How does a small helical protein grip a surface that is part grease and part charge? It has to cover the nonpolar side chains while finding partners, or leaving water, for the polar ones. That was the problem posed by a tetracyclin repressor-like C-terminal domain-containing protein from Gammaproteobacteria. All structures and binding outcomes here were computed, not measured.

The target: MLTDKLKSSLKNPKLNAWDSVNAYFDEAILNVSNKHRSMGCLLVNSLCESINYDKNMKKVVRGALSSIRKAIVARLKEAQSKGKLRKGVSVEFAADVLMNTLHGLRVNSRDGKNAKQLKELIKHSVNTLKK

The starting 80-residue minibinder: MEEFSEVAEELAEVAPRVKSRRMRRRFLIVIAAIQIADDPAQAEDFVRGLSEAYDEDGQRDPPVIRVLRRLLRFLRRLAQ

A model of the two together, with the target as the first chain:
């Protein structure tokens, strides 16, 4: 069910902070053929399309993406509190980097990059934030 | 919240009645958004945004309007 995808990754208490972020990115970007895991992909794709939406739907898309960002921030705060966030990197900047990566990976996926290429980009982006 | 899953399911049940491909995509967007809403007030904002977009698109199917109105009242009450 689509309702449980965030709970299986970013909000999954059994995953540590970095594992929860990686799991979310895998579901949002790499699992395009899995119809039960397309929620994050739909919302990310909708941001680019939203310039042509009416103002009501623009607010919906931005609000939903803001909720995703908040879930990421919660995990970044957890990583920071455990000394696992790279020194000199604020939680808010790390969240911006991950949101930027999420949007960029969606574009790269549409541009034909394969799963291995996308996984390497995810790994690199997360590694820039890890201690 | 189980309530947000129920709202998403009701939207999904009525969405096939929406004939416009553009408007059906907006239903799908809100179905996804509601499942990650932070609280009932945000969920209400999402459904209200859909309802206003549906109205602005000129859509007038009574069963769809009734579901949207009912879900908005439910979410507003939950947000109190």
């Amino acid at each position: 069910m689509l309702t449980d995808k965030l709970k299986s990754s970013l909000k999954n208490p059994k995953l540590n902070a970095w594992d929860s972020v990686n799991a979310y990115f895998d579901e949002a970007i790499l699992n395009v053929s899995n119809k039960h895991r397309s929620m994050g992909c739909l919302l990310v794709n909708s941001l680019c399309e939203s310039i042509n939406y009416d103002k009501n739907m623009k607010k919906v898309v931005r609000g939903a993406l803001s909720s995703i960002r908040k879930a990421i921030v919660a995990r970044l705060k957890e990583a920071q509190s455990k000394g696992k966030l790279r020194k000199g990197v604020s939680v808010e900047f790390a969240a911006d980097v991950l949101m930027n990566t999420l949007h960029g990976l969606r574009v790269n996926s549409r541009d034909g990059k394969n799963a291995k290429q996308l996984k390497e980009l995810i790994k690199h982006s997360v590694n820039t934030l890890k201690k | 919240m189980e309530e947000f899953s129920e709202v998403a399911e009701e939207l999904a049940e009525v969405a096939p009645r929406v004939k416009s491909r553009r408007m059906r995509r907006r239903f799908l967007i809100v179905i996804a958004a509601i499942q990650i809403a932070d609280d009932p007030a945000q969920a209400e904002d999402f459904v209200r945004g859909l309802s206003e977009a549906y109205d602005e698109d000129g859509q007038r199917d009574p069963p769809v309007i009734r579901v949207l109105r009912r879900l908005l009242r439910f979410l507003r009450r939950l947000a109190q």

Each trial altered the template, meaning the best binder so far.

## Trial 1: Position 32

We began with A32→R. This alanine, in the binder's second helix, lay against target M39 and L43. The variant was predicted to perform worse than the template. The binder docked differently and arginine found no lasting partner, perhaps because a long, positive side chain suited this nonpolar spot poorly.

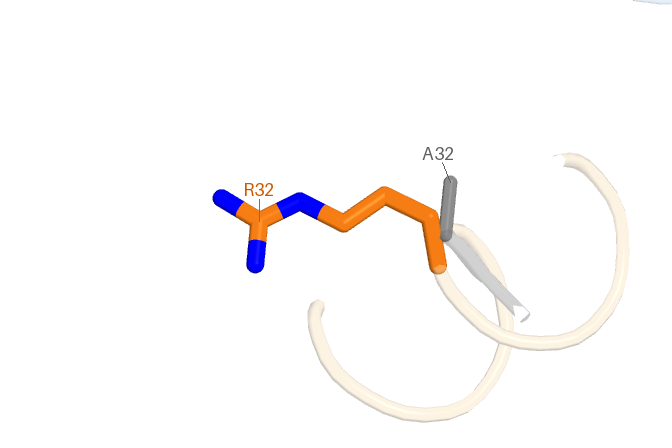
A32→R with the old binder overlaid on the new pose, the old side chain gray and the new orange, and no target residue (otherwise blue) close enough to draw. Each close-up shows one of several predicted models, with close polar atoms joined by dashes; only those that persist from model to model count as bonds in the text.

## Trial 2: Positions 49 and 72

Next came G49→L/L72→I. G49, in helix 3, only grazed target N56, M57 and V60, while L72, in helix 4, had no consistent contact. Predicted affinity rose, and this became the template. L49 rested on target N56, K59 and V60, I72 stayed uninvolved, and other contacts rearranged. Leucine plausibly filled empty space and steadied the helix, but neither substitution was tested alone.

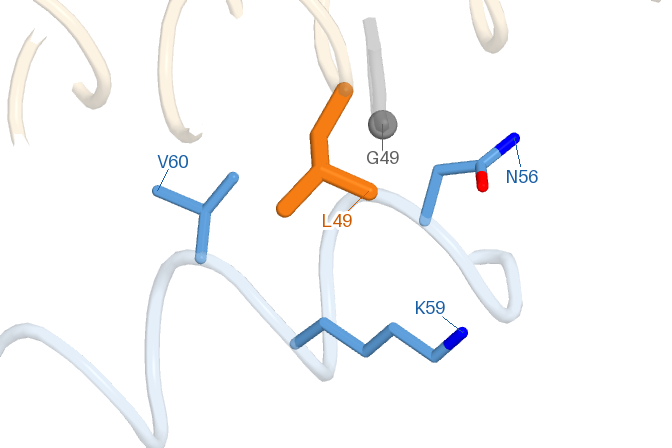
G49→L beside target N56, K59 and V60.

## Trial 3: Positions 32 and 56

In A32→E/E56→R, the alanine had touched target L43, while E56, in helix 3, hydrogen-bonded to target N56 near the like-charged D54. All told, the variant was expected to bind about as well, so the template stayed. In a shifted pose, E32 reached target M39, L43 and the G40 backbone, and R56 formed a salt bridge with D54. Lost contacts from binder F4, L11 and L28 may have offset those gains.

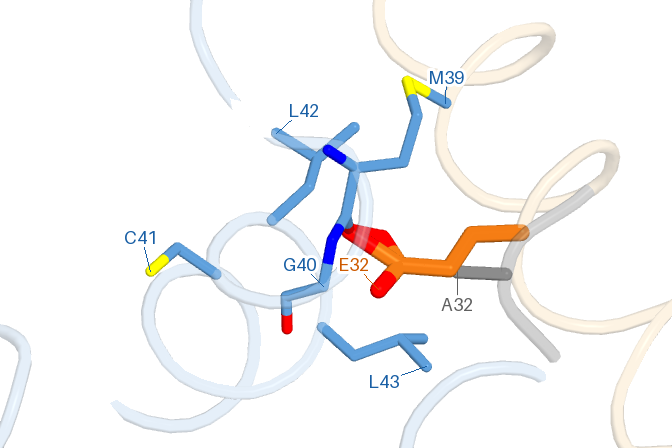
A32→E beside target M39, G40, L42 and L43.

## Trial 4: Positions 36 and 46

Then we had I36→L/F46→S. I36, ending helix 2, nestled among target L10, A64, S67 and I68, and F46, in helix 3, covered target V60 and G63. The pair pushed predicted binding sharply downward. Of those partners, L36 kept only I68 and S46 only V60. Both lost packing, so this trial could not divide the blame.

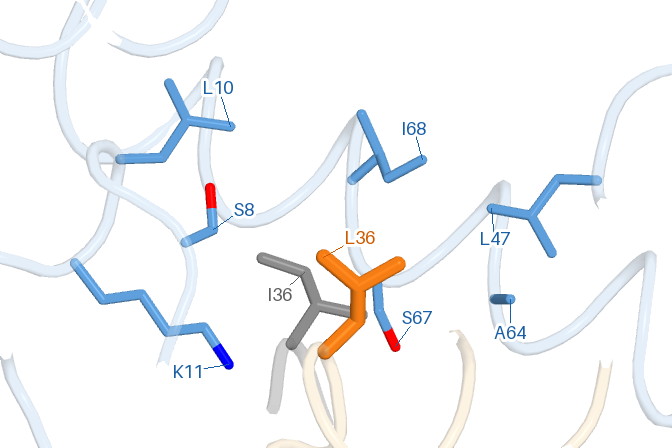
I36→L among target L10, K11, A64, S67 and I68.

## Trial 5: Position 4

F4→A replaced a helix 1 ring that touched target L2 and L6. The modelled interface was judged likely better, and the variant became the template. A4 met target L2 and T3, binder V7 reached L6, and binder Q35 gained a hydrogen bond to the target's K5 backbone. Removing bulk probably let the helix settle more snugly.

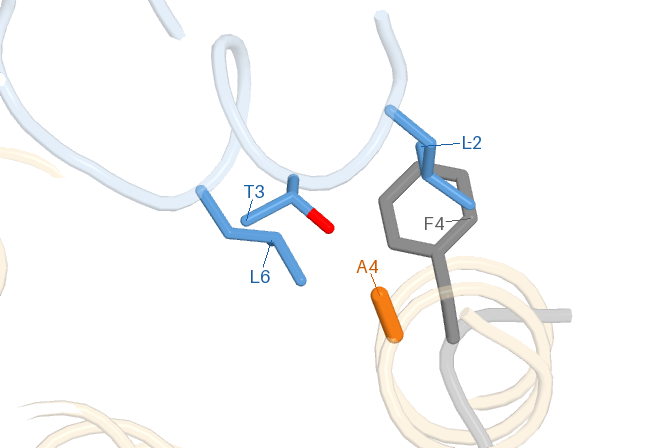
F4→A beside target L2, T3 and L6.

## Trial 6: Position 36

Now I36→L came alone, at the residue seated among target L10, A64, S67 and I68, with a backbone hydrogen bond to K11. It performed far worse than the template in the prediction. The pose moved, and only the I68 contact survived. These side chains are isomers, so the pocket apparently selected for shape, preferring isoleucine's branch near the backbone.

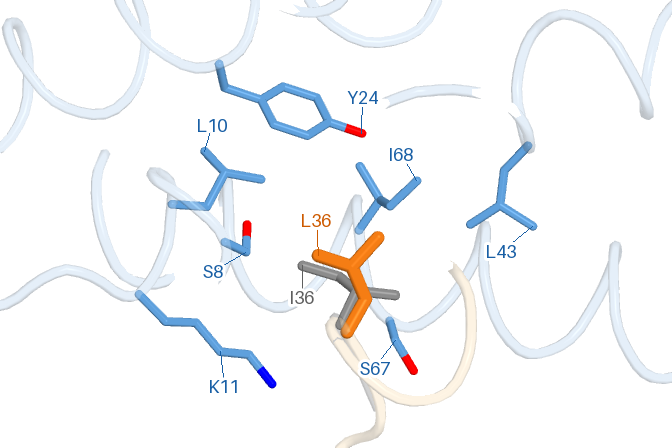
I36→L among target L10, K11, S67 and I68.

## Trial 7: Positions 46 and 75

In F46→S/L75→F, the original ring covered target V60, G63 and A64, and L75, in helix 4, just brushed target L6. Predicted affinity sank far below the template's. No reliable arrangement of the complex emerged, leaving the two effects entangled.

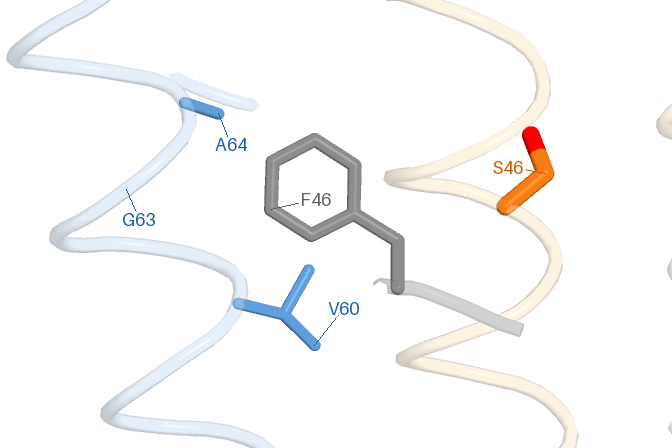
F46→S overlaid on the template's pose, beside target V60, G63 and A64.

## Trial 8: Position 46

F46→S by itself removed that ring from target V60, G63 and A64. The variant was computed to bind far more weakly, again without a dependable pose, so this substitution sufficed for a large loss. Glycine and alanine leave a shallow hollow on a helix, which a ring can presumably cover and a small, polar serine cannot.

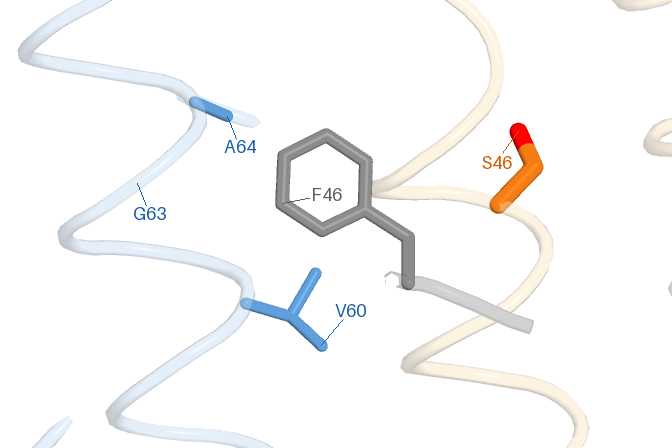
F46→S alone, overlaid on the template's pose beside target V60, G63 and A64.

## Trial 9: Positions 28 and 37

Next was L28→M/A37→K. L28, in helix 2, leaned on target M39 and L42, and A37, in the following loop, made a backbone hydrogen bond to target K11. Together they drove expected binding steeply down, and the binder could not be placed with confidence. Lysine near K11 might have been repelled, but methionine could also have contributed.

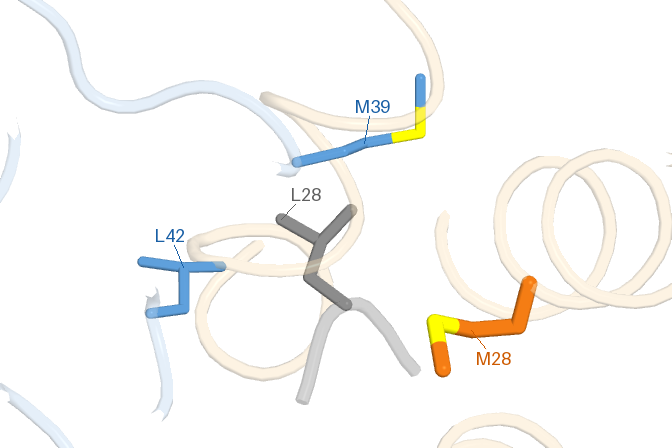
L28→M overlaid on the template's pose, beside target M39 and L42.

## Trial 10: Position 11

L11→E changed a helix 1 leucine resting on target M39. The predicted interface was much poorer, with no trustworthy docking. Burying a carboxylate against methionine would mean shedding water without gaining a partner, a likely explanation.

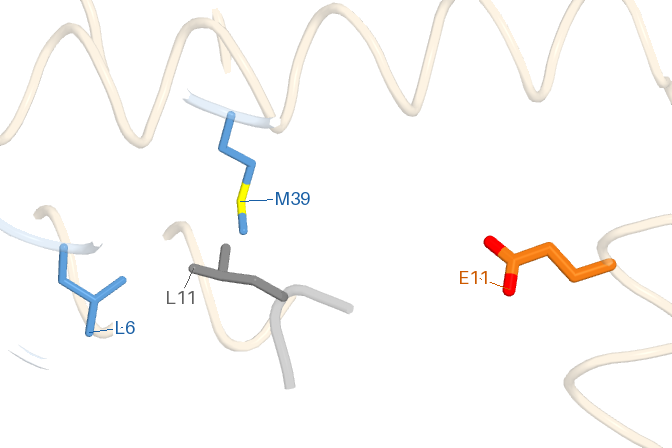
L11→E overlaid on the template's pose, beside target L6 and M39.

## Trial 11: Position 74

F74→R altered a helix 4 ring lying against target L6. The variant was modelled as performing worse than the template. Arginine held no steady contact, the binder shifted, and its V7 also left L6. The ring seemed to help hold a nonpolar cluster together.

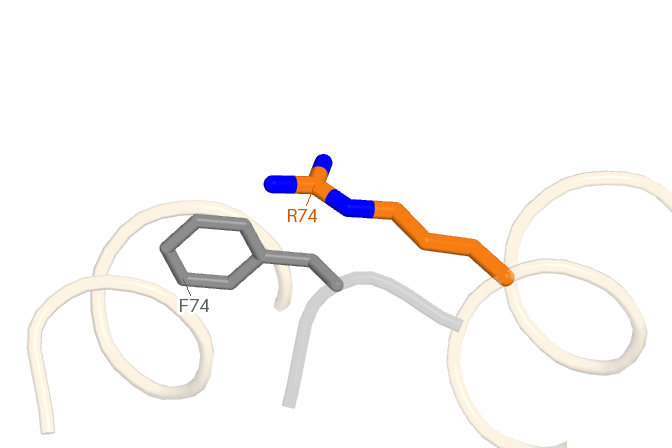
F74→R with the old binder overlaid on the new pose and no target residue close enough to draw.

## Trial 12: Position 78

With L78→I, we moved along helix 4 to a leucine touching target K7. Computed affinity fell far below the template's. Isoleucine lost that contact, and in the altered pose binder A4 and V7 lost their holds on target T3 and L6. Branching near the backbone may have compromised both reach and helix stability.

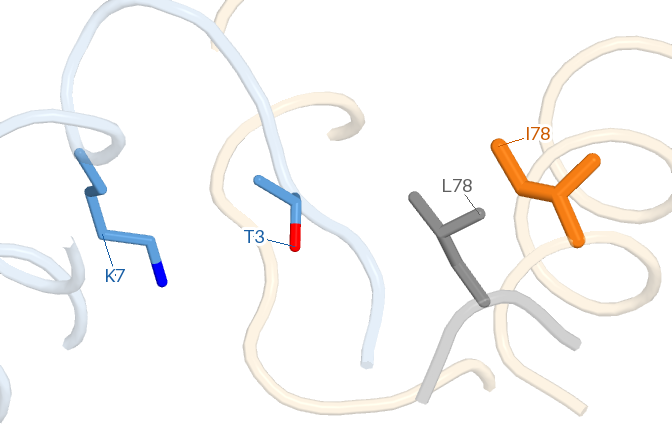
L78→I beside target T3 and K7.

## Trial 13: Position 35

Q35→F replaced a helix 2 glutamine that touched target L6 and hydrogen-bonded to the backbone of K5 and L6. Overall, the variant was predicted to bind more weakly. The ring contacted target L6 and M39, but both hydrogen bonds vanished. Extra nonpolar surface apparently could not repay that loss.

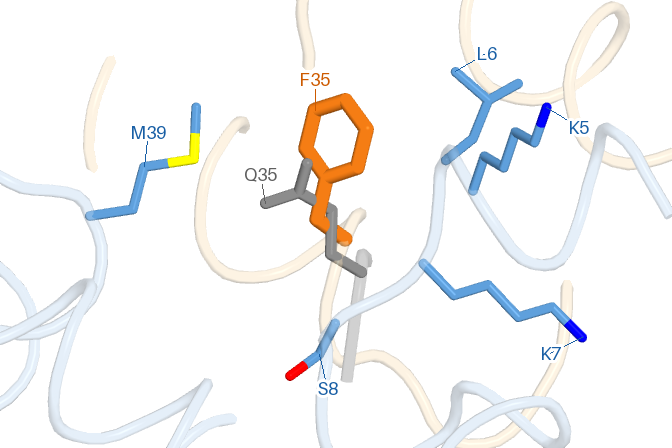
Q35→F beside target K5, L6 and M39.

## Trial 14: Position 37

A37→E changed the loop alanine whose backbone bonded to target K11. It sent predicted binding sharply downward, and no convincing pose was found. Glutamate might have paired with K11, yet both charges fared badly here, although lysine was never tried alone. Perhaps this turn had little room for long side chains.

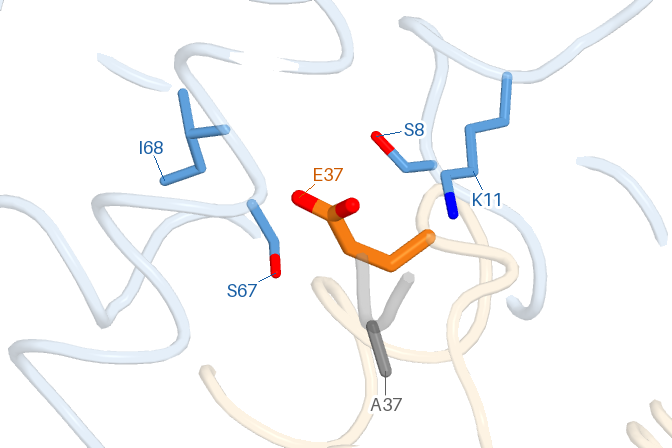
A37→E overlaid on the template's pose, beside target S8, K11, S67 and I68.

## Trial 15: Position 74

F74→I put another nonpolar residue in place of the ring on target L6. The modelled interface was likely worse than the template's. As with arginine, the contact disappeared and the binder moved. Greasiness alone seemed insufficient without the ring's reach and breadth.

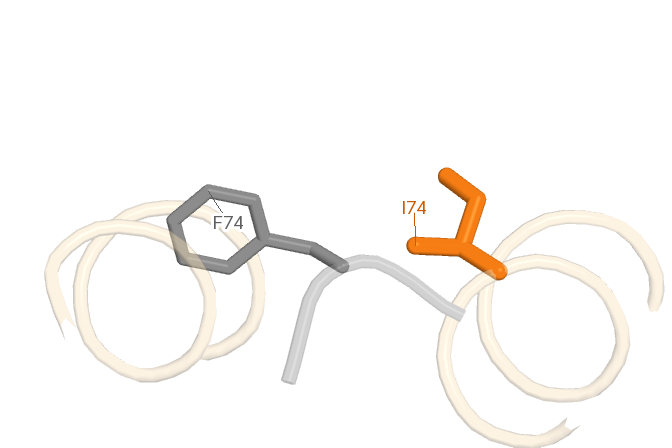
F74→I with the old binder overlaid on the new pose and no target residue close enough to draw.

## Trial 16: Position 7

V7→K concerned the helix 1 valine touching target L6. In the prediction it performed far worse than the template. Lysine found no stable partner, the pose slid, and binder Q35 lost both hydrogen bonds. A charge probably disrupted the packing around L6.

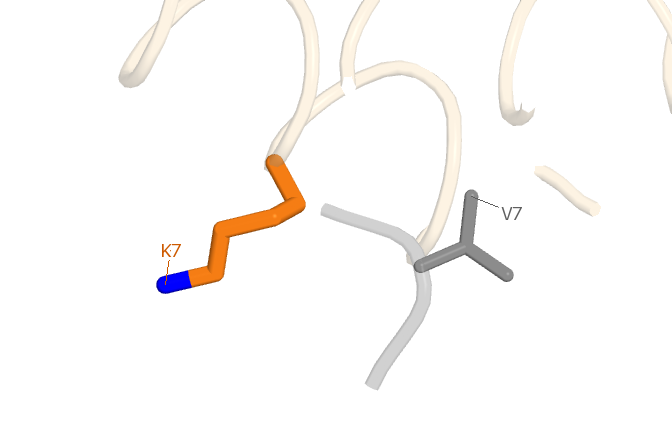
V7→K with the old binder overlaid on the new pose and no target residue close enough to draw.

## Trial 17: Position 52

E52→D shortened a helix 3 side chain that only skimmed target N56. Expected affinity stayed about level, and the template was kept. Aspartate skimmed N56 too, suggesting that length mattered little at this edge.

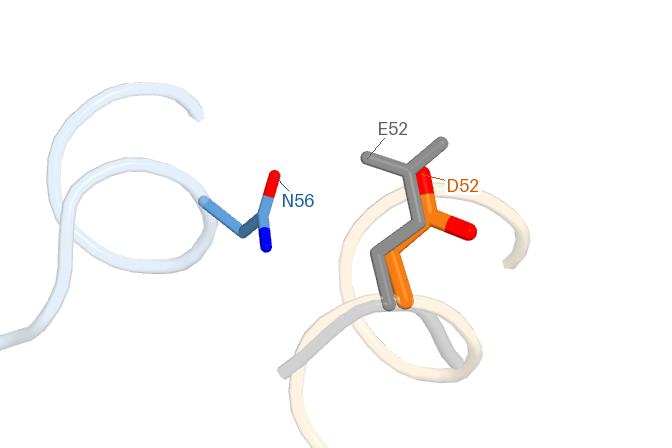
E52→D beside target N56.

## Trial 18: Position 38

D38→S changed a loop residue that hydrogen-bonded to target S67 and formed a salt bridge with K70. The variant was computed to bind far more weakly, with no credible pose. Serine can hydrogen-bond but carries no charge, so losing the K70 pairing was a plausible cause.

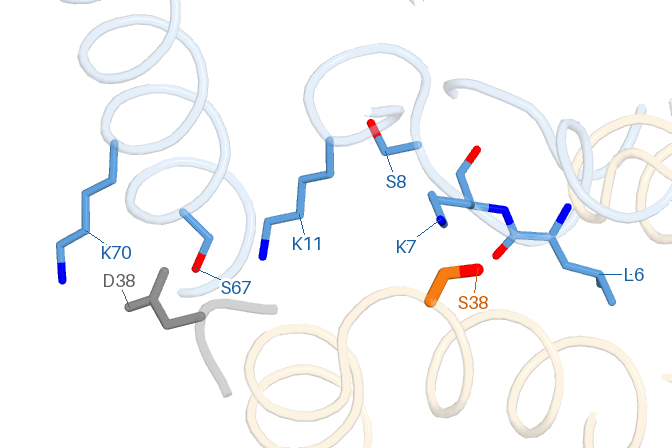
D38→S overlaid on the template's pose, near target K11, S67 and K70.

## Trial 19: Positions 26 and 56

In R26→K/E56→Y, the helix 2 arginine had lain across target Y53 and M57 and paired with D54, while E56 bonded to target N56. The pair nudged the pose and pushed predicted binding down. K26 kept D54 and M57 but lost Y53, and Y56 made no lasting contact. Either loss could have mattered.

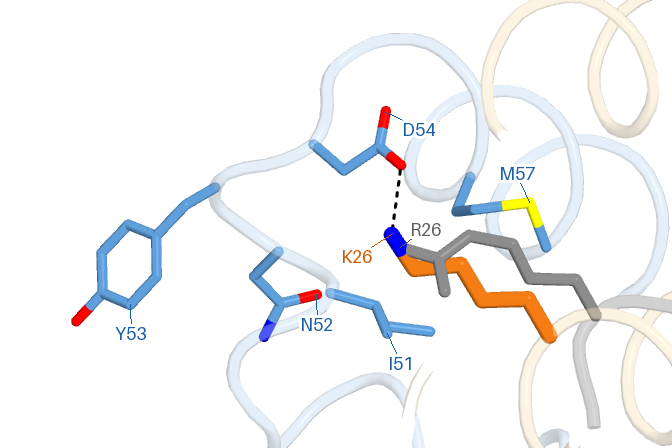
R26→K beside target Y53, D54 and M57.

## What the target asked for

The best design came from trial 5 and carried F4→A/G49→L/L72→I. It had a confidently modelled interface and was predicted to bind far better than the start.

Its sequence: MEEASEVAEELAEVAPRVKSRRMRRRFLIVIAAIQIADDPAQAEDFVRLLSEAYDEDGQRDPPVIRVLRRLIRFLRRLAQ

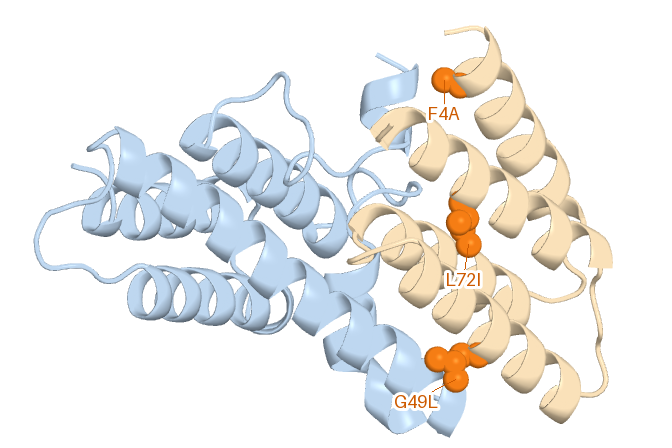
The whole complex, with the target pale blue, the binder pale orange and the changed side chains as orange spheres.

So what did the predictions favor? First came closely fitted nonpolar side chains: binder I36 among target L10, A64 and I68, F46 over target V60, G63 and A64, and L11 on target M39. Binder V7 and F74 gathered around target L6, with L78 against K7. Small alanine suited positions 4 and 37, and leucine probably helped at 49.

Second came well-placed polar groups: binder Q35 on the target's K5 and L6 backbone, and D38 on S67 and K70. Position 52 accepted either acid.

The predictions argued against charges in place of V7, L11 or F74, arginine at 32, glutamate at 37, and giving up the rings at 46 or 74. Even swapping leucine and isoleucine at 36 or 78 was costly in the models, which pointed to a surface sensitive to shape as well as chemistry.